Designing a nanobody against beta-phosphoglucomutase

This site on bacterial beta-phosphoglucomutase mixes two kinds of chemistry. Tryptophan, valine and leucine offer nonpolar surface, but they lie among arginines, lysines and acidic residues, which are costly to take out of water. A binder must cover the former while accommodating the latter. Every structure and binding effect described here is computed, and none has been measured.

Target sequence: MTINKTGGETCRLRGVVFDLDGVLVVTDRYHYQAWKELADDLGLPFDSKINHQLRGVSREESLQRIYGSRPLPPPEEFKAQCDRKNERYKELIRQMDENDVLEGAAELLIQLRDAGVKSAVASSSKNAREVVERTGLHRYIDFVADGNSITRAKPDPQVFLVACEGIGCRPCECVGVEDAEAGVEAIRRAGMVAVGVGAQAKDADCWVQTVGDLSVDLLRRLVERLPENRKNC

Starting nanobody (VHH) sequence: EVQLVESGGGLVQAGGSLRLSCAASGSISERLISRWYRQAPGKQRELVASILFNGSTGYVDSVKGRFTISRDNAENTLYLQMNSLKPEDTAVYYCWDLPLDPDAEDYWGQGTQVTVSS

This is the structural model for those sequences.
């Protein structure tokens, strides 16, 4: 008669999908400067508290939040203001180099490559490819899912799912790494293990102070523990 | 059956120190992730400190520099050394443990009260 008990299949680590800003690189100061210059020219308030609320948000949604309850300009002018911020940001990031890479990030990417584990970027930024190139991380990154690749922002899982497909991995074989609550939620909804980095991402399956605290061995063990009811295979 | 048992809580004057311990009963031999949480009256439980199986540690800003999480592998015991205690540290402190064995569930302790008087 019946033993109908099964162990679930154990997934193995095959990919890691990283948010870019605050996980692999520091771009916050360039975003801040570009928004601050635009806001000052428009007579809109802008400070570090407002900028903090823009993490993981599209350029268009960011400008809406900067306006707050104030009337938005007509759609054509709104787009021109977004374009103006973007052109300034693109100018500012031309000065980026390997010194903008977070401590331990390049080392982790090298360990992943040496272990045969694929790496991808999942970023809301439409400029993510240039940042990856300017910082030298393109040598280790197998795929970039960026703001040009998506129609729905975090906490929607879309950008992480696009990244997993881009590296040829099932979400249940992947770890997502994020520094923001909305990103952690997006990873979980994608059916991936969620790793949080830093103060704003403590509610993840695993939390670390800095990306340099991660290792291939840790990530493998986390994927092995992904609950069956969260797998997206 | 595994149980986590906290000890070392109590009443202490501001500026003082306490050392909390969390011992596993049963057969847990290795831990993948261990954490201390705390819950003040009327507040949600919050993360305090975390330690990974490779020894890497993390702390929330309000305790960084004052609290130290550590593990004694021989005794299978997690510690929280709390120095320069403030009245704001008053809470029930809980340990949490995620075993290395992927088939094992996570465990919570029952909590130990820490009260810091001014």
């Amino acid at each position: 008669m019946t033993i109908n008990k099964t162990g679930g299949e154990t997934c193995r680590l095959r990919g890691v999908v990283f948010d870019l800003d605050g996980v692999l690189v520091v771009t916050d100061r360039y975003h801040y400067q570009a928004w601050k210059e635009l806001a000052d020219d428009l007579g809109l308030p802008f400070d570090s508290k407002i900028n903090h609320q823009l993490r993981g948000v599209s350029r268009e949604e960011s400008l809406q939040r900067i306006y707050g309850s104030r009337p938005l300009p007509p759609p054509e002018e709104f787009k021109a203001q977004c374009d103006r911020k973007n052109e300034r940001y693109k100018e500012l990031i031309r000065q980026m180099d390997e010194n903008d890479v977070l401590e331990g990030a390049a080392e982790l990417l090298i360990q992943l490559r040496d272990a045969g584990v694929k790496s991808a970027v999942a970023s809301s930024s439409k400029n993510a490819r240039e940042v990856v190139e300017r910082t030298g991380l393109h040598r280790y990154i197998d795929f970039v899912a960026d703001g040009n690749s998506i129609t729905r922002a975090k906490p929607d899982p879309q950008v992480f799912l696009v990244a997993c497909e881009g590296i040829g991995c099932r979400p249940c074989e992947c770890v997502g790494v994020e520094d923001a609550e909305a990103g952690v939620e997006a990873i979980r909804r994608a059916g991936m293990v969620a790793v949080g980095v830093g103060a704003q991402a403590k509610d993840a399956d695993c939390w670390v102070q800095t990306v340099g605290d991660l290792s291939v061995d840790l990530l493998r063990r986390l994927v092995e523990r992904l609950p069956e009811n969260r797998k997206n295979c | 059956e595994v149980q986590l048992v906290e000890s070392g809580g109590g009443l202490v004057q501001a500026g003082g120190s306490l050392r909390l311990s969390c011992a596993a009963s049963g057969s847990i031999s290795e831990r993948l992730i261990s954490r201390w949480y705390r819950q003040a009256p009327g507040k949600q439980r919050e993360l305090v400190a975390s330690i990974l199986f490779n020894g890497s540690t993390g702390y929330v800003d309000s305790v960084k520099g004052r609290f130290t999480i550590s593990r004694d592998n021989a005794e299978n015991t997690l510690y929280l050394q709390m120095n320069s205690l403030k009245p704001e540290d008053t809470a029930v402190y809980y340990c949490w443990d995620l075993p290395l064995d992927p088939d094992a569930e996570d465990y919570w302790g029952q909590g130990t009260q820490v009260t810091v008087s001014s």

Numbering runs sequentially along each chain and follows no antibody scheme. Every replacement is made in the binder, whose variable loops are CDR1, CDR2 and CDR3. Each design is built on and compared with the template, the best design so far.

What happens with S56R in CDR2 and L100F in CDR3?

Result: Computed binding goes down sharply. In the template, binder Ser56 rests against target Asp213, and binder Leu100 against target Arg221. The variant cannot be placed reliably on the target, so contacts do not explain the loss, and neither replacement can be blamed alone. The template stays.

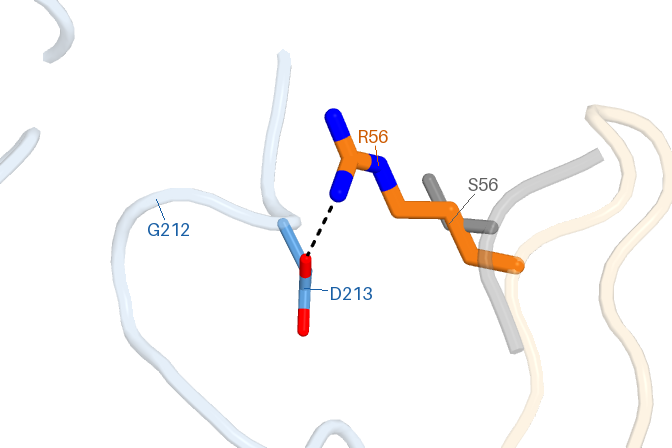
S56R is shown near target Gly212 and Asp213, with the old side chain gray, the new one orange and target residues blue. The close-ups each come from a single predicted structure, whose polar contacts are dashed; only those that persist from model to model count as bonds in the text.

How does the binder fare with F53G in CDR2 and L98Q in CDR3?

Result: It is predicted to bind far worse. Binder Phe53 originally covers target Leu218 and Arg221, while binder Leu98 lies against target Arg225. Glycine removes the ring and glutamine makes a nonpolar contact polar, so lost hydrophobic packing is a plausible cause, although there is no dependable model of the new complex. Both replacements are dropped.

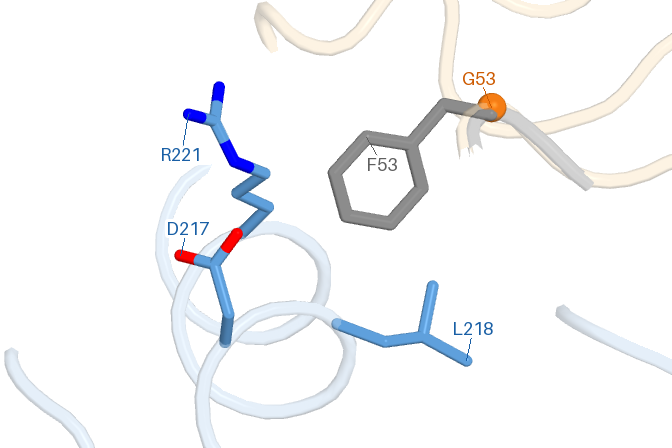
F53G is overlaid on the earlier design's pose beside target Asp217, Leu218 and Arg221.

What does G58A in CDR2 do on its own?

Result: Computed binding goes up greatly, and this design becomes the template. Binder Gly58 only grazes target Trp207 and Gln209, whereas Ala58 settles against target Trp207 and Val208. The added methyl group probably fills a small space beside this nonpolar stretch of strand, and alanine may also steady the backbone.

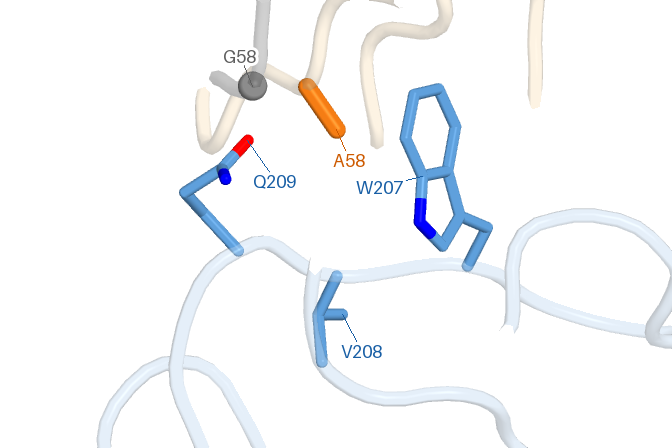
G58A is shown with target Trp207, Val208 and Gln209.

What follows from S50P and Y59F in CDR2, together with L100S in CDR3?

Result: Predicted affinity is much lower, and the template is retained. Beforehand, binder Ser50 meets target Trp207, binder Tyr59 brushes target Trp207 and Gln209, and binder Leu100 leans on target Arg221. The variant sits differently, with no lasting contact at any of these positions. Proline may distort the binder's strand, but its effect cannot be separated from the others.

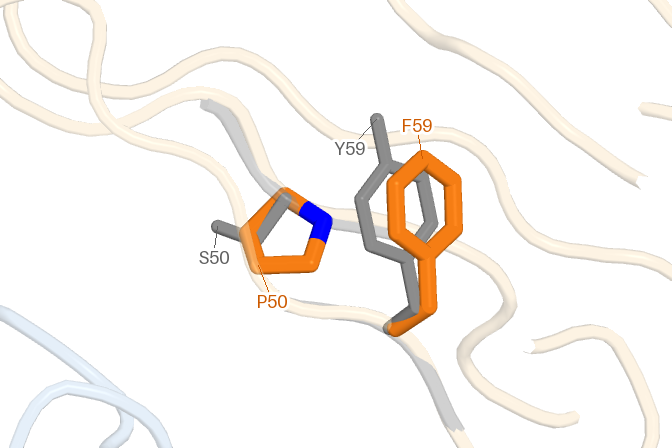
Y59F and S50P are shown with the old binder overlaid on the new pose and no target residue close enough to draw.

How do R35L in CDR1 and D101S in CDR3 affect the design?

Result: The variant is far inferior by the score and is set aside. In the template, binder Arg35 hydrogen-bonds to the backbone of target Ala204 and Asp205, and binder Asp101 has a backbone hydrogen bond with target Arg225. Leucine's side chain cannot donate hydrogen bonds, which may contribute, but the replacements come together and the new binding arrangement is uncertain.

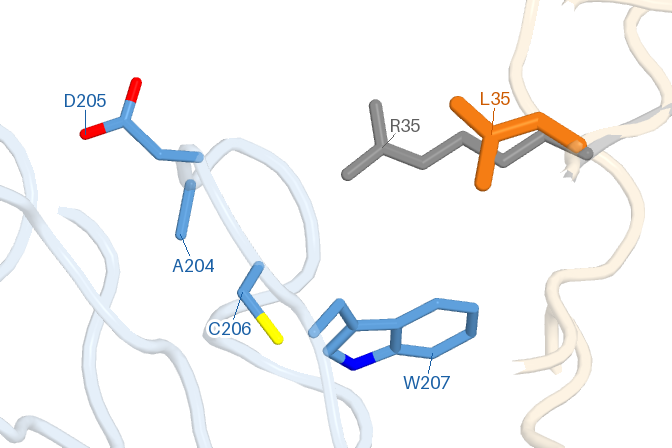
R35L is overlaid on the earlier design's pose near target Ala204, Asp205, Cys206 and Trp207.

What is the effect of Y59S in CDR2 with P102Q in CDR3?

Result: Computed binding falls steeply, so neither is kept. Binder Tyr59 and Pro102 make only light contacts, the former with target Trp207 and Gln209 and the latter with target Glu224 and Arg225. In the altered pose, binder Ser59 has no stable partner, while Gln102 lies against target Asp217 and Arg221 and forms a backbone hydrogen bond with that arginine. New local contacts need not mean a better interface when the whole binder shifts.

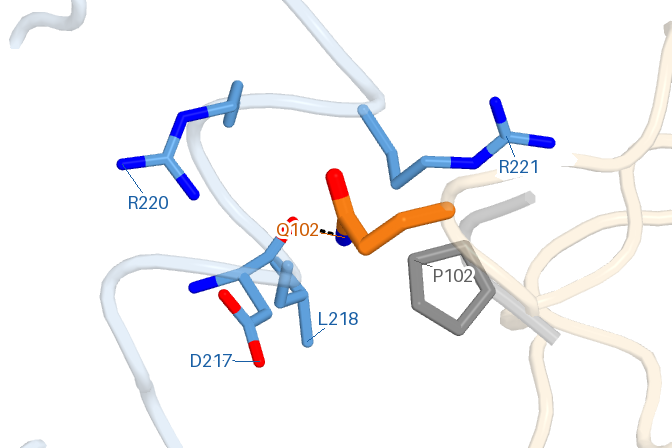
P102Q is shown near target Asp217, Leu218, Arg220 and Arg221, with the old binder overlaid on the new pose.

What comes of D103P alone in CDR3?

Result: The design is predicted to bind much worse and is discarded. Binder Asp103 forms a salt bridge with target Lys5, while proline holds no consistent contact. Target Arg225 also loses its packing with binder Leu98 and its backbone hydrogen bonds with binder Pro99 and Ala104. Besides removing a charge, proline probably bends the loop away from the shape that holds this arginine.

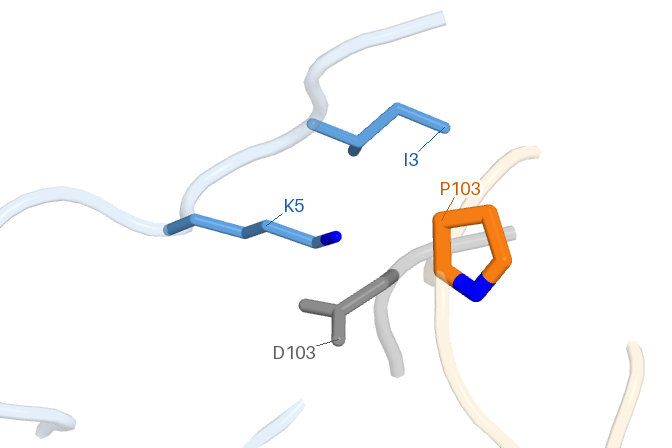
D103P is shown with target Ile3 and Lys5.

How does the template respond to S56K in CDR2 and L100F in CDR3?

Result: Predicted affinity is higher, and both replacements join Ala58 in the template. Binder Lys56 keeps serine's contact with target Asp213 and adds a salt bridge to it. Binder Phe100, like the leucine before it, rests on target Arg221, where a flat ring may suit the planar guanidinium group. Binder Leu52 also gains contact with target Leu218.

Neither replacement earns the credit alone. The earlier S56R and L100F design also lacked Ala58, so the comparison does not isolate lysine from arginine.

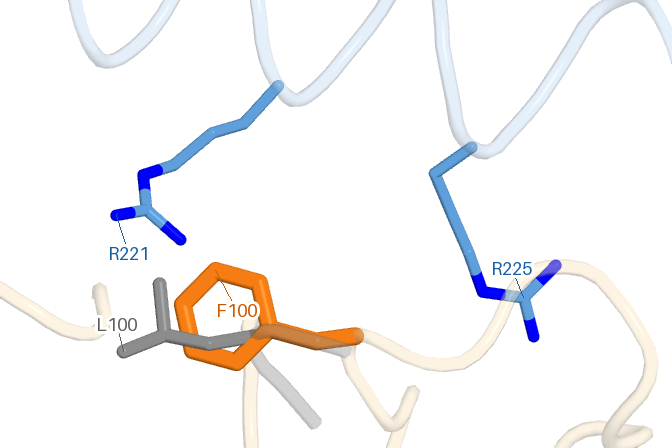
L100F is shown with target Arg221 and Arg225.

What do I33T in CDR1, N54S in CDR2 and E105R in CDR3 do together?

Result: They lower computed binding greatly and are not carried forward. In the template, binder Ile33 sits against target Cys206. Binder Asn54 skims target Asp213 and Ser215, and binder Glu105 skims target Arg225. The smaller, more polar threonine may cover the cysteine less well, but without a trustworthy pose the cause remains open.

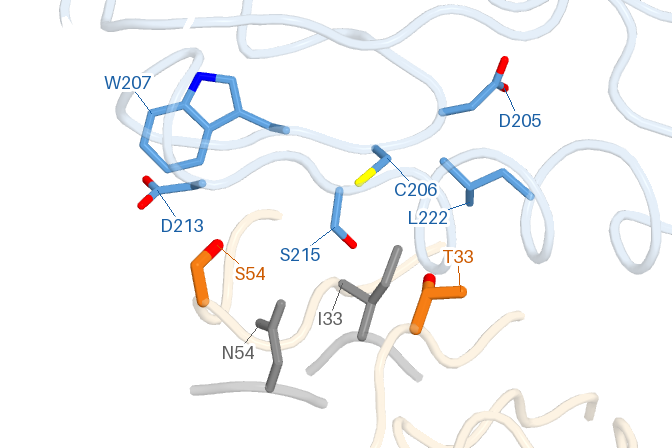
I33T and N54S are shown with target residues including Cys206, Trp207, Asp213 and Ser215.

Where do R35F in CDR1, A58H in CDR2 and D106E in CDR3 leave the design?

Result: It is far inferior by the score, and the template stands. Phenylalanine cannot reproduce the hydrogen bonds from binder Arg35 to the backbone of target Ala204 and Asp205. Histidine may be too bulky where binder Ala58 fits against target Trp207, Val208 and Gln209. Binder Asp106 has only marginal contact with target Arg225. No reliable complex emerges, so these explanations are tentative.

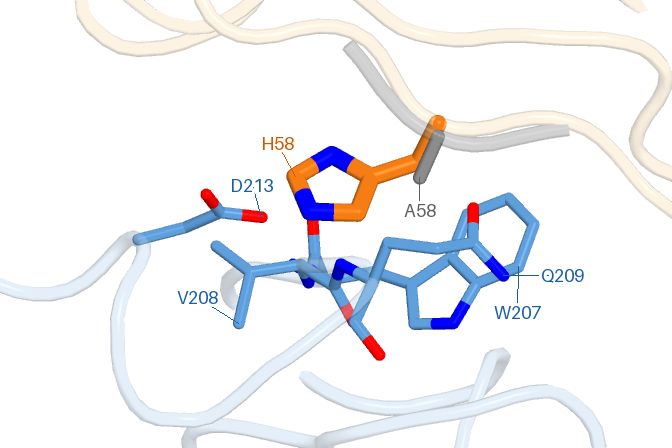
A58H is overlaid on the earlier design's pose beside target Trp207, Val208, Gln209 and Asp213.

What happens when A58G in CDR2 accompanies E105F and D106E in CDR3?

Result: Predicted affinity is far lower, and all three are rejected. The close fit of binder Ala58 against target Trp207, Val208 and Gln209 dwindles to glancing contact with Trp207 and Gln209. Binder positions 105 and 106 scarcely reach target Arg225 before or after. Given the effect of G58A alone, the lost methyl group is the likeliest cause, though the CDR3 replacements may contribute.

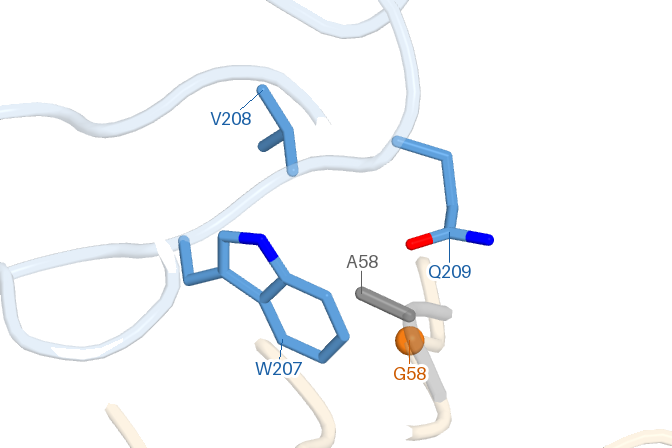
A58G is shown with target Trp207, Val208 and Gln209.

How does a design with E30D in CDR1 compare?

Result: Computed binding is essentially unchanged, and the template keeps Glu30. Neither residue has a persistent target contact, so shortening the side chain while preserving its charge probably alters little at the interface.

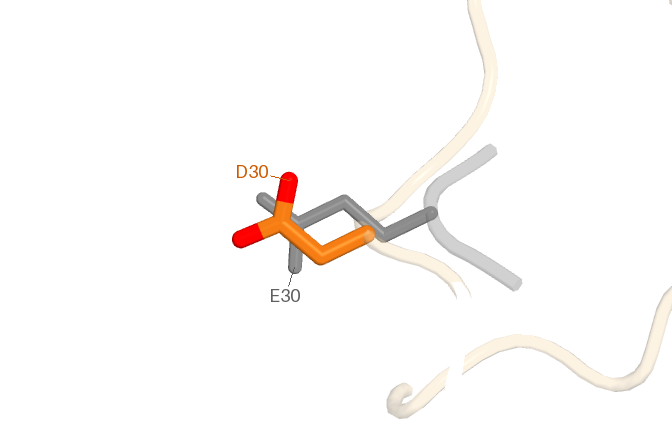
E30D is shown with no target residue close enough to draw.

What does P102R in CDR3 do?

Result: The design is predicted to bind about as well as the template, which keeps Pro102. Binder Arg102 preserves proline's packing against target Arg225 and adds a hydrogen bond to the backbone of target Glu224. The cost of ordering a long, well-hydrated side chain may offset that bond.

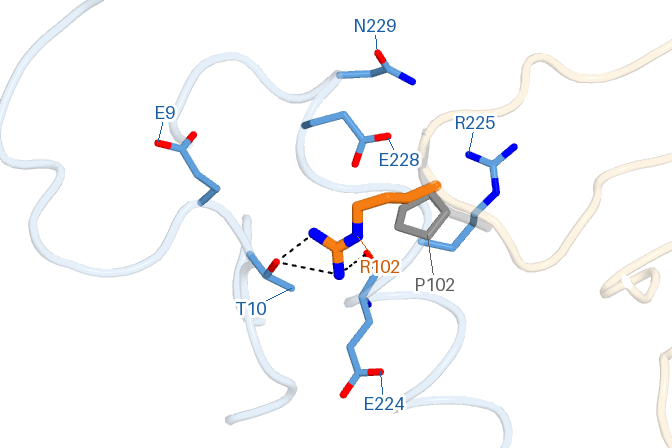
P102R is shown with target residues including Glu224, Arg225, Glu228 and Asn229.

What is the outcome of R31F in CDR1, N54D in CDR2 and A104L in CDR3?

Result: This design is superior by the score and becomes the template. Binder position 31 has no stable target contact either way, and Asp54 gives up asparagine's faint contact with target Asp213 and Ser215. Binder Leu104 retains alanine's backbone hydrogen bond with target Arg225, while binder Lys56 loses its salt bridge to target Asp213. These contacts do not explain the gain, and no single replacement can be credited.

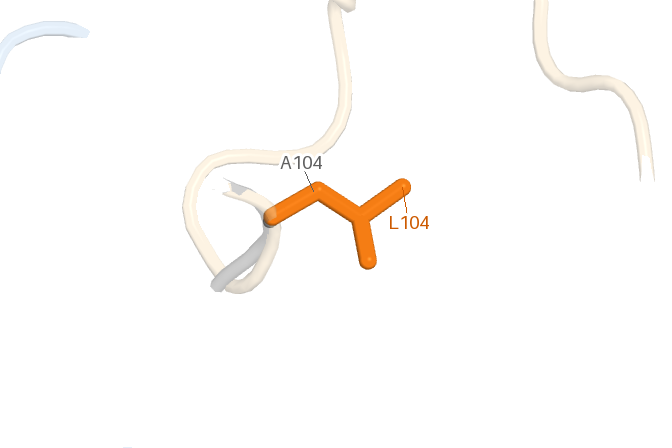
A104L is shown with no target residue near enough to include.

The best design overall carries R31F, N54D, S56K, G58A, L100F and A104L. It is predicted to bind far better than the starting nanobody, and its interface is modelled with confidence.

Final sequence: EVQLVESGGGLVQAGGSLRLSCAASGSISEFLISRWYRQAPGKQRELVASILFDGKTAYVDSVKGRFTISRDNAENTLYLQMNSLKPEDTAVYYCWDLPFDPDLEDYWGQGTQVTVSS

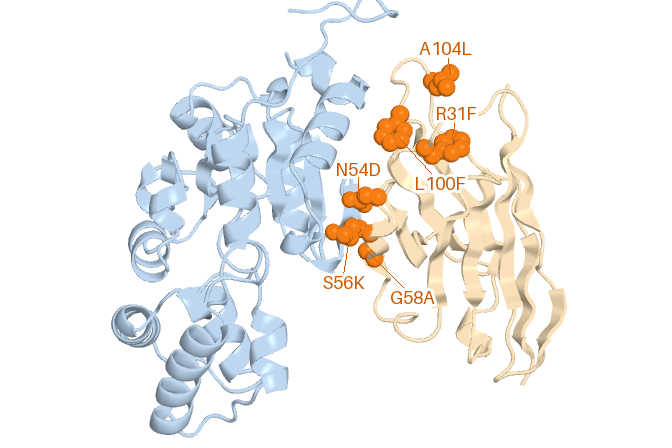
The whole final complex is shown with the target pale blue, the binder pale orange and the side chains that differ from the start as orange spheres.

The predictions favor a close fit along the target strand from Cys206 to Gln209. The clearest preference is for a small nonpolar side chain, alanine, at binder position 58. Binder Ile33, Leu47, Ser50, Leu52 and Val60 supply further, mostly nonpolar packing, and Tyr59 adds a backbone hydrogen bond. Binder Arg35 provides hydrogen-bond donors for the neighboring target backbone.

On the helical side, the favored design sets nonpolar or aromatic side chains (binder Leu32, Leu52, Phe53, Leu98 and Phe100) against target Leu218, Arg221 and Arg225. Its CDR3 holds target Arg225 through backbone hydrogen bonds at binder positions 99 and 104. Binder Lys56 is accommodated beside target Asp213, although their salt bridge appears dispensable, and binder positions 30 and 102 tolerate aspartate and arginine, respectively.

The predictions argue against glycine at binder position 58 and proline at 103. With less certainty, because the replacements come in groups, they also disfavor histidine at 58, proline at 50, nonpolar residues at 35, and smaller or more polar residues at 33, 53 and 98.